Designing a minibinder for a DUF6916 domain-containing protein from Alcanivoracaceae

Target sequence: MSDLLTLAQAHAACGSTFVTRVRSTAGEVCVPLLLEQVTESPARSGYVQFALLFTAPAAQPLVQATFLLTHDTLGETPVFLVPVGQRGDLIEYEAVFSYPEPTEPAGT

Starting binder: NIFEKLMDLLDFFLELLGRQEERFKKFLIRKMEETGSEEVKIKYIKQFIDFIKELIEMFKEFIREFFKRN

Co-folded model of the target and the binder:
């Protein structure tokens, strides 16, 4: 079962490579996505926000969409990737997350 | 007080999405400037429209979540 990345998982995976598979005219291709940066906003009113910056080869450009990213230790997770820049032969992709802080459901 | 919390969360959420929207828009404009093909430019415009539709869905989810919590 695929779950959204948590902030702790993102920090632990920073510097590592995720993979997604996409169809091309030559068949299915694996696209490597390097998680280069995690940018955290301070929590506000019980919400957590963070952004992930990935880079991937410009030769296989991704259209903004939700992709299933596979990671050796985190398994599979759906990520909405948006191209936000290009650095030479690499396209930079951003994924943003905003959700209520994970707390124990004690209600106390 | 609840109104102040809602407005603060709206600002917080919109700052995040606004920055991403601005970055994506600039990326697409640069890509359109790199081509002379009107067909390719139209494809980029469609991508921006699809992104806006996704933003609207994210905003709707934010509103639903806020009312669940309050």
């Amino acid at each position: 079962m695929s779950d959204l990345l948590t902030l702790a998982q993102a920090h632990a995976a920073c510097g590592s490579t995720f993979v997604t598979r996409v169809r091309s005219t030559a068949g299915e291709v694996c696209v490597p996505l390097l998680l280069e940066q995690v940018t955290e906003s301070p929590a506000r009113s019980g919400y957590v926000q963070f952004a992930l910056l990935f880079t991937a080869p410009a030769a296989q450009p991704l259209v903004q969409a939700t992709f299933l990213l596979t990671h050796d230790t985190l398994g599979e997770t759906p990520v909405f990737l948006v191209p936000v820049g290009q650095r030479g032969d690499l396209i930079e992709y951003e994924a943003v997350f905003s959700y209520p802080e994970p707390t124990e459901p004690a209600g106390t | 007080n609840i109104f102040e919390k809602l407005m603060d969360l709206l600002d917080f959420f919109l700052e995040l999405l606004g920055r991403q929207e601005e970055r994506f828009k600039k990326f697409l404009i640069r890509k359109m400037e790199e081509t002379g093909s009107e067909e390719v430019k139209i494809k980029y415009i469609k991508q921006f429209i699809d992104f806006i539709k996704e933003l609207i869905e994210m905003f709707k989810e934010f509103i639903r979540e806020f009312f669940k919590r309050n």

All complexes here are modeled, and the binding outcomes drawn from them are predictions, not measurements.

Q: The starting binder is the first template. In helix 1, Phe13 rests on target Ser98, Glu15 pairs with target Arg44, and Phe27 covers target Pro83, Val84, Gly85 and Ile91; helix 2's Glu65 grazes the target. Do Phe13 to Leu, Glu15 to Gln, Phe27 to His and Glu65 to Asp reduce the predicted hold?

A: Yes, greatly, and the mutant cannot be placed reliably. Polar histidine may suit Phe27's greasy patch poorly, though no replacement is tested alone.

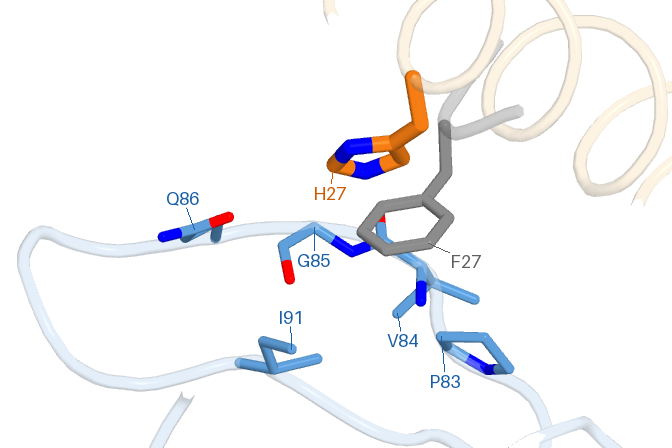
Phe27 to His, overlaid on the earlier pose near target Pro83, Val84 and Ile91, with the old side chain gray, the new orange and target residues blue. These views use one predicted model apiece and draw its polar contacts as dashes; the text goes by what most predictions agree on, which may be fewer bonds.

Q: Binder Asp8 and Phe12 both meet target Arg44, Phe24 lies on target Gln64, Val82 and Pro83, and Arg69 touches target Pro100. Do Asp8 to Glu, Phe12 to Asp, Phe24 to Pro and Arg69 to Leu hurt predicted binding?

A: Yes, badly; no trustworthy pose emerges. Proline in the middle of helix 1 could both distort it and remove aromatic packing.

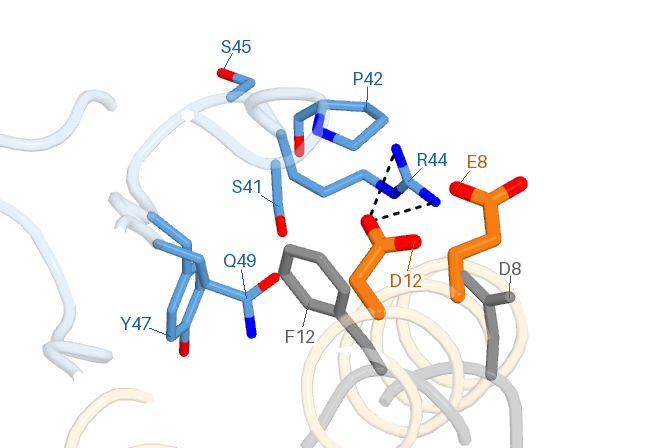
Phe12 to Asp and Asp8 to Glu near target Arg44, Ser45 and Gln49.

Q: Binder Lys31 hydrogen-bonds to target Gln86, while Glu65 brushes target Tyr47 and Pro100. Does the mutant with Lys31 to Glu and Glu65 to Pro lose predicted affinity?

A: Yes, a great deal, and its placement is uncertain. The charge reversal may cost the hydrogen bond, or proline may disrupt helix 2.

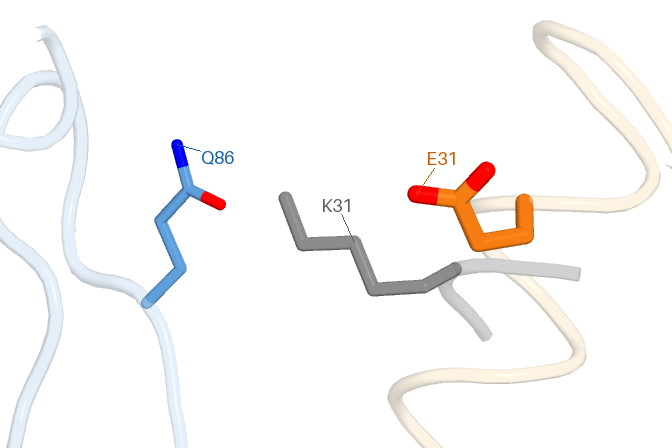
Lys31 to Glu, overlaid on the earlier pose beside target Gln86.

Q: Binder Leu9 touches target Ser45 and Tyr47, Phe13 touches target Ser98, and helix 2's Phe51 sits against target Gln64, Phe80 and Val82. With Leu9 to Pro, Phe13 to Tyr and Phe51 to Tyr, is the mutant predicted to bind less well than the template?

A: No, it binds better in the model and becomes the template. Pro9 keeps target Tyr47, Tyr51 keeps its predecessor's partners, and Tyr13 and Leu17 now reach target Val96, which Gln20 leaves. Tyrosine plausibly preserves ring packing while suiting partly polar surroundings, but the three replacements share the credit.

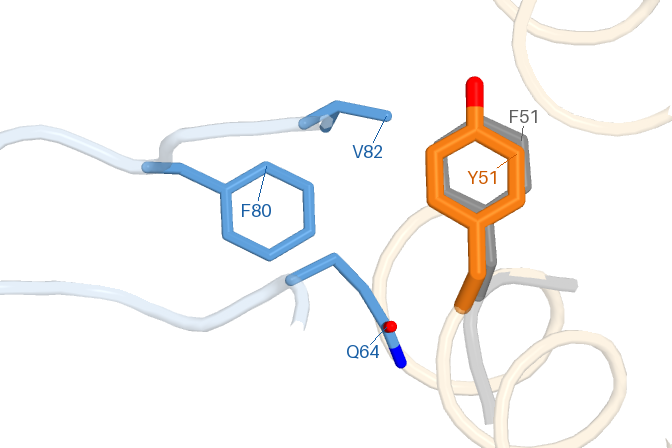
Phe51 to Tyr against target Gln64, Phe80 and Val82.

Q: Binder Gln20 touches target Val82 and hydrogen-bonds to target Glu94, and Glu54 leans on target Phe80. Would you expect Gln20 to His and Glu54 to Val to loosen the hold?

A: Yes, the predicted hold loosens sharply. His20 still bonds to target Glu94 and Val54 still meets target Phe80, but the binder shifts, pulling Pro9, Tyr13 and Leu17 off target Tyr47, Ser98 and Val96, respectively. Stiffer side chains may fit the original arrangement poorly.

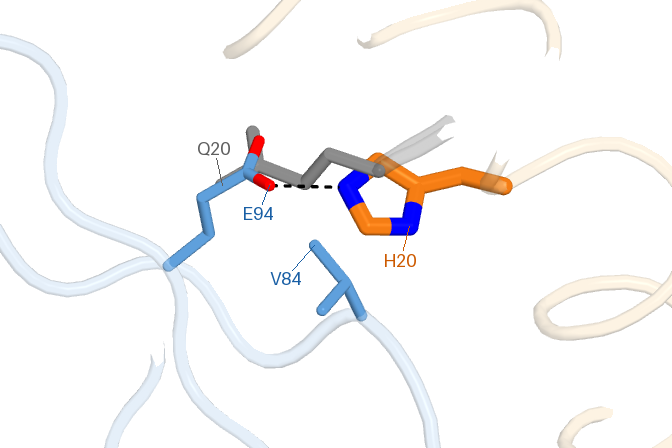
Gln20 to His near target Val84 and Glu94, with the old binder overlaid on the new pose.

Q: In this template, Asp8 touches target Ser45 and Phe12 touches target Gln49. Verdict on Asp8 to Glu with Phe12 to Asp?

A: Beneficial, by prediction, and both are carried forward. Glu8 lies against target Arg44 and Asp12 forms a salt bridge with it, so negative charge probably suits this loop. The pair's earlier poor showing may reflect its companion replacements or the different template.

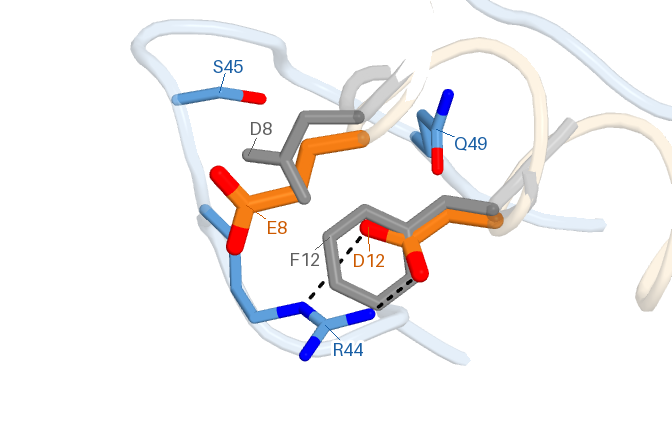
Phe12 to Asp and Asp8 to Glu beside target Arg44, Ser45 and Gln49.

Q: Binder Pro9 touches target Ser45 and Tyr47, with a backbone hydrogen bond to target Gln49. Phe24 and Arg69 retain their original partners, and Ile2 has none. Do Ile2 to Leu, Pro9 to Leu, Phe24 to Lys and Arg69 to Leu weaken the modeled hold?

A: Yes, it weakens. Leu9 lacks the backbone bond, and Phe27 loses target Ile91. Lys24 hydrogen-bonds to target Gln64 and Pro83's backbone, apparently a poor trade for an aromatic face.

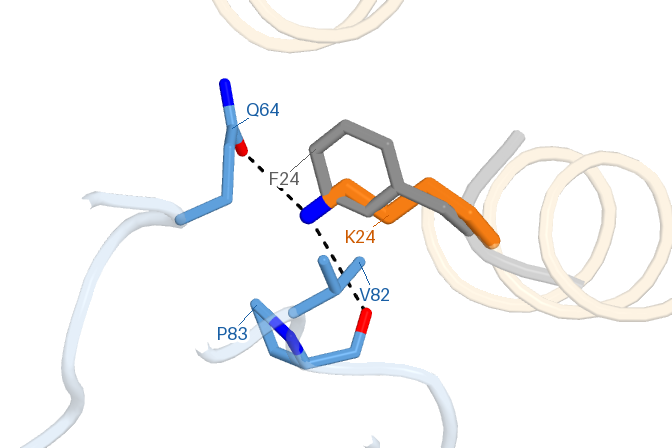
Phe24 to Lys near target Gln64, Val82 and Pro83.

Q: Binder Leu16 touches target Ser41 and Val96, Phe24 the patch around target Val82, Glu54 target Phe80, and Phe62 target Tyr47 and Ser98. Do Leu16 to Ala, Phe24 to Leu, Glu54 to Leu and Phe62 to Val hurt binding?

A: Yes, predicted binding suffers severely. Ala16 hardly reaches target Val96, Leu24 loses target Gln64, and Val62 has no stable partner. Neighboring contacts vanish too, suggesting that the smaller side chains leave the interface underfilled.

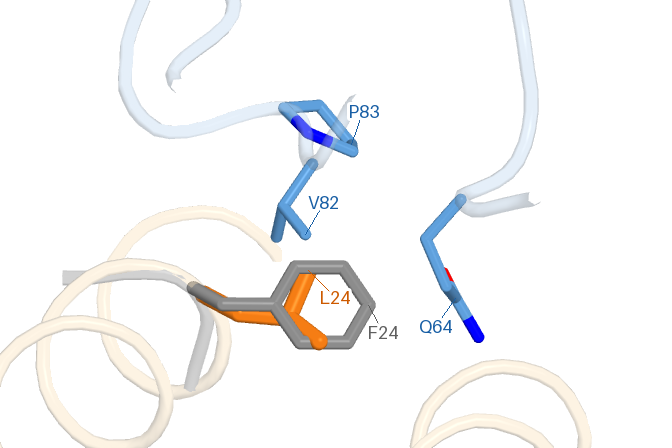
Phe24 to Leu beside target Gln64, Val82 and Pro83.

Q: Binder Glu8 rests on target Arg44, while Leu16 and Leu17 share target Val96. Does the mutant with Glu8 to Leu, Leu16 to Phe and Leu17 to Lys lose affinity?

A: Yes, predicted affinity falls. Phe16 spreads onto target Gln49, Phe50 and Ala51, but Pro9 loses its backbone bond and Tyr13 leaves target Val96. The ring may crowd its neighbors, and lysine is an unlikely match for valine.

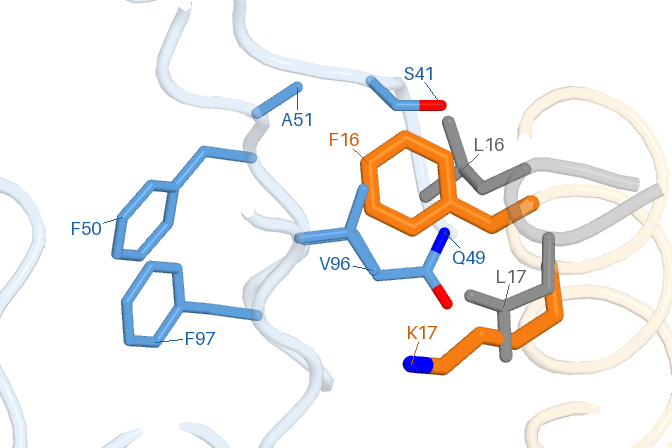
Leu16 to Phe and Leu17 to Lys near target Gln49, Phe50 and Val96.

Q: Binder Pro9 and Phe62 both contact target Tyr47, and Leu17 contacts target Val96. Do Pro9 to Leu, Leu17 to His and Phe62 to Leu leave the mutant binding less well than the template?

A: Yes, less well in the model. Leu9 keeps only target Tyr47, Leu62 just skims target Ser98, and although His17 stays on target Val96, Tyr13 loses its packing. Thinner nonpolar cover over this strand may be responsible.

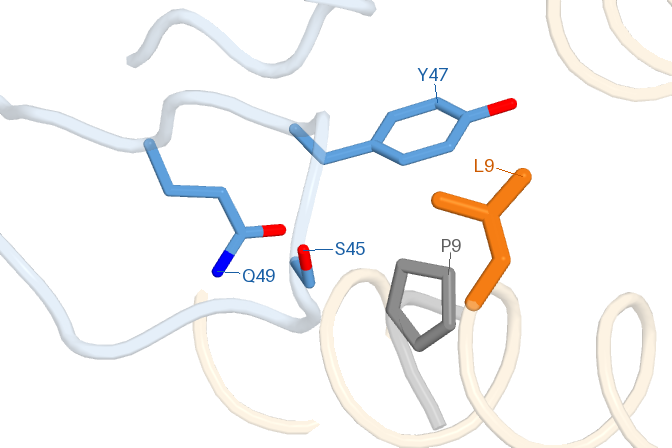
Pro9 to Leu near target Ser45, Tyr47 and Gln49.

Q: Along helix 1, Leu17 meets target Val96, Arg23 pairs with target Glu94, and Phe24 and Phe27 flank target Pro83. Would you expect Leu17 to Glu, Arg23 to Gln, Phe24 to Thr and Phe27 to Leu to loosen the hold?

A: Yes, the predicted loss is large, with no dependable pose. Removing both rings and the salt bridge while putting an acid beside valine probably strips away too much.

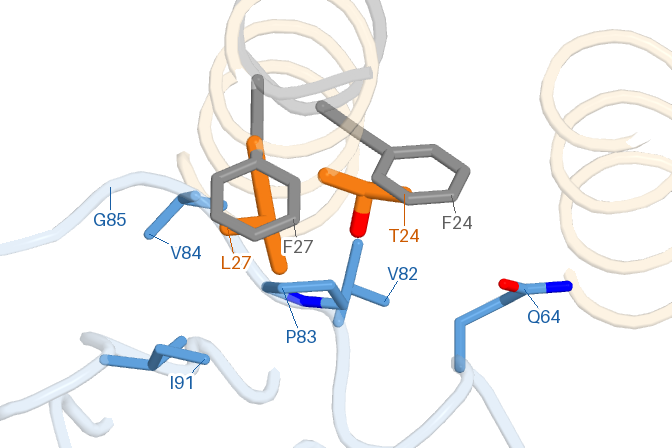
Phe27 to Leu and Phe24 to Thr, overlaid on the earlier pose near target Val82, Pro83 and Ile91.

Q: Binder Pro9 lies by target Ser45, Tyr47 and Gln49, Leu16 touches target Ser41 and Val96, and Asp50 grazes target Gln64. Verdict on Pro9 to Phe, Leu16 to Met and Asp50 to Gln?

A: Detrimental, as modeled. Phe9 touches target Arg44 and Tyr47 but lacks the backbone bond, Met16 trades target Ser41 for Gln49, and Gln50 stays peripheral. Extra bulk seems to offer little here.

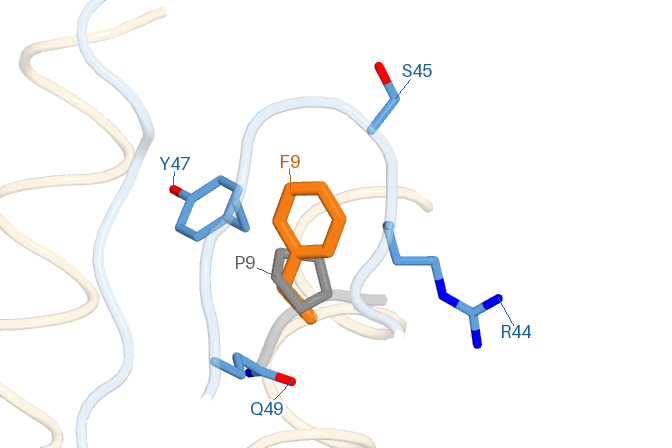
Pro9 to Phe beside target Arg44, Tyr47 and Gln49.

Q: Binder Phe24 covers target Gln64, Val82 and Pro83, while Glu15, Lys25 and Glu61 make no lasting contact. Do Glu15 to Lys, Phe24 to Tyr, Lys25 to Ala and Glu61 to Asn reduce the hold?

A: No, the predicted hold becomes firmer, and this mutant becomes the template. Tyr24 keeps the same partners, Asp11 gains a salt bridge to target Arg44, and Asp12 reaches target Ala43. These additions may help, but Lys15 brings a like charge near that arginine, so the contacts explain the gain only partly.

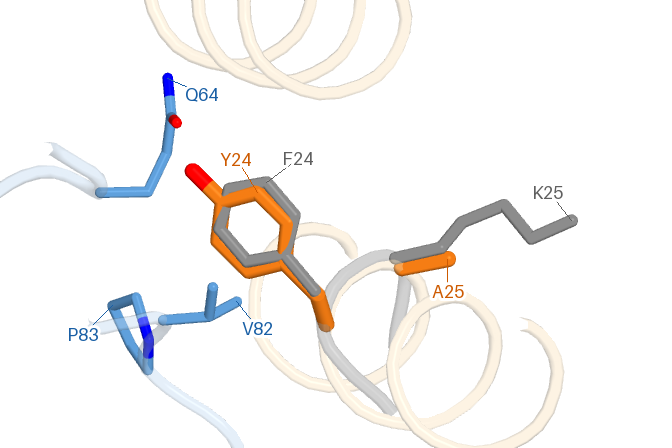
Phe24 to Tyr and Lys25 to Ala, with target Gln64, Val82 and Pro83.

Q: Binder Pro9 still bonds to target Gln49 and Glu54 leans on target Phe80, while Glu34 and Ile42 lack steady partners. Do Pro9 to Leu, Glu34 to Gln, Ile42 to Lys and Glu54 to Arg hurt binding?

A: Yes, predicted binding drops. Arg54 adds a hydrogen bond to target Thr66, but position 9's backbone bond goes, as do Glu8's bond to target Ser45 and Asp11's salt bridge. A looser grip on that loop could explain it.

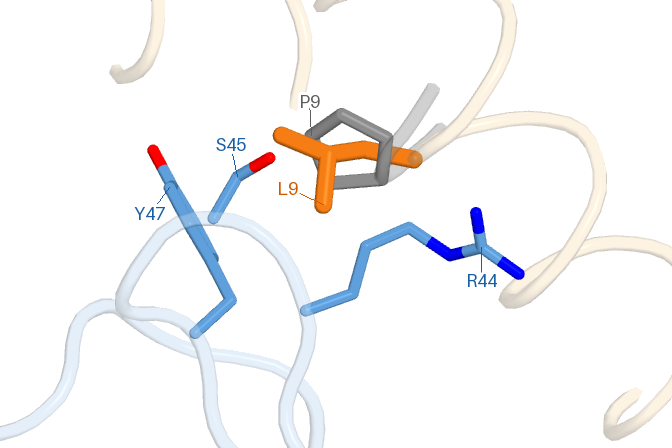
Pro9 to Leu near target Arg44, Ser45 and Tyr47.

Q: Binder Asp12 pairs with target Arg44, Leu16 touches target Ser41, Gln49 and Val96, Arg23 pairs with target Glu94, and Phe66 brushes target Tyr47. Does the mutant with Asp12 to Glu, Leu16 to Gln, Arg23 to Lys and Phe66 to Met lose affinity?

A: Yes, computed affinity is lost. Lys23 keeps its salt bridge and Gln16 hydrogen-bonds to the target backbone, but Glu12 turns toward target Ser41, and neither it nor Asp11 pairs with target Arg44. The shorter aspartate may position its charge better.

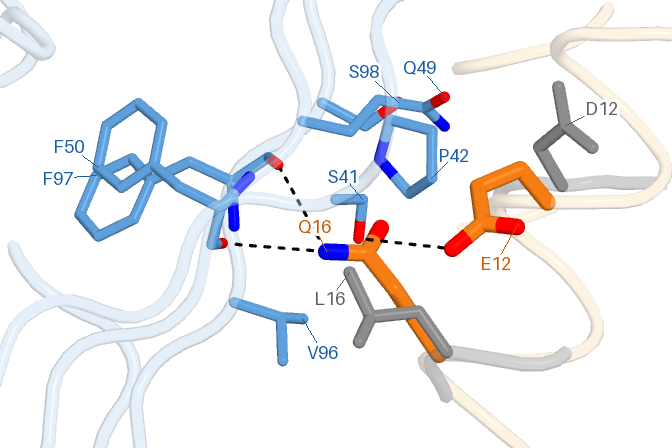
Leu16 to Gln and Asp12 to Glu near target Ser41, Gln49, Phe50 and Phe97.

Q: Binder Glu8 grips target Arg44 and Ser45, Pro9 and Phe62 touch target Tyr47, and Tyr24 covers the patch around target Val82. With Glu8 to Asp, Pro9 to Leu, Tyr24 to Phe and Phe62 to Leu, does the mutant bind less well than the template?

A: No, it is predicted to bind about as well, and the template stays. Phe24 and Leu62 preserve their packing, while Asp8 forms a salt bridge with target Arg44, perhaps offsetting Leu9's missing backbone bond. Neither Pro9 nor Tyr24's hydroxyl appears indispensable.

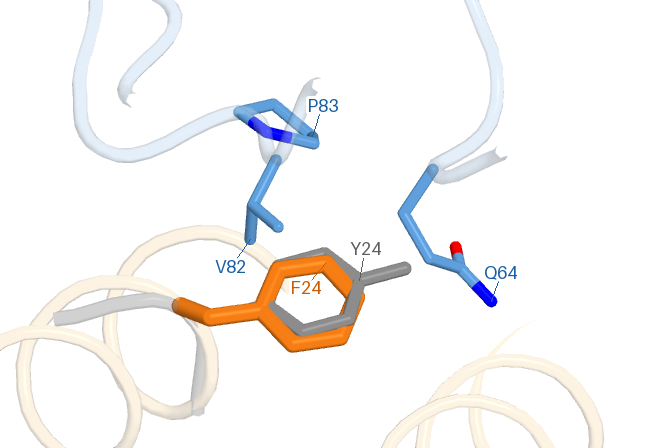
Tyr24 to Phe against target Gln64, Val82 and Pro83.

The best design is the template formed when Tyr24 came in, with a confidently modeled interface and far better predicted binding than the start: NIFEKLMEPLDDYLKLLGRQEERYAKFLIRKMEETGSEEVKIKYIKQFIDYIKELIEMFKNFIREFFKRN

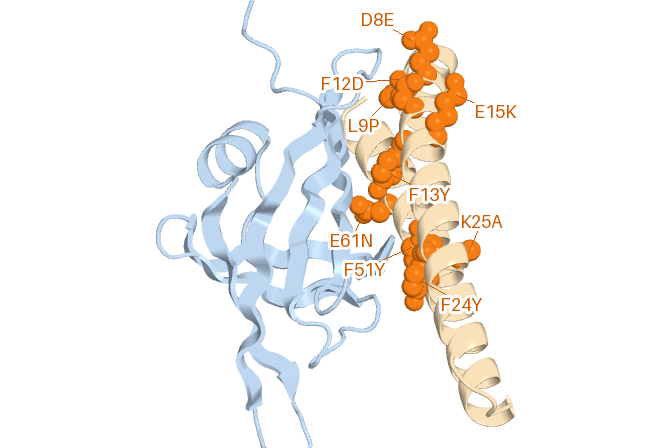
The final complex, with the target pale blue, the binder pale orange and side chains changed from the start as orange spheres.

The predictions favor acids at binder positions 8, 11 and 12, especially Asp12, around target Arg44. They favor aromatic rings at 24, 27 and 51 over the surface from target Phe80 to Val84, with Tyr13, Leu16 and Leu17 covering target Val96. Gln20 and Arg23 supply a hydrogen bond and a positive charge for target Glu94, and Lys31 bonds to target Gln86. Pro9 is generally favored beside target Tyr47, though leucine can be accommodated.

With replacements always tested in groups, the cautions are inferences: avoid prolines at 24 or 65, nonaromatic residues at 24 or 27, polar residues at 16 or 17, and trading close packing for extra hydrogen bonds.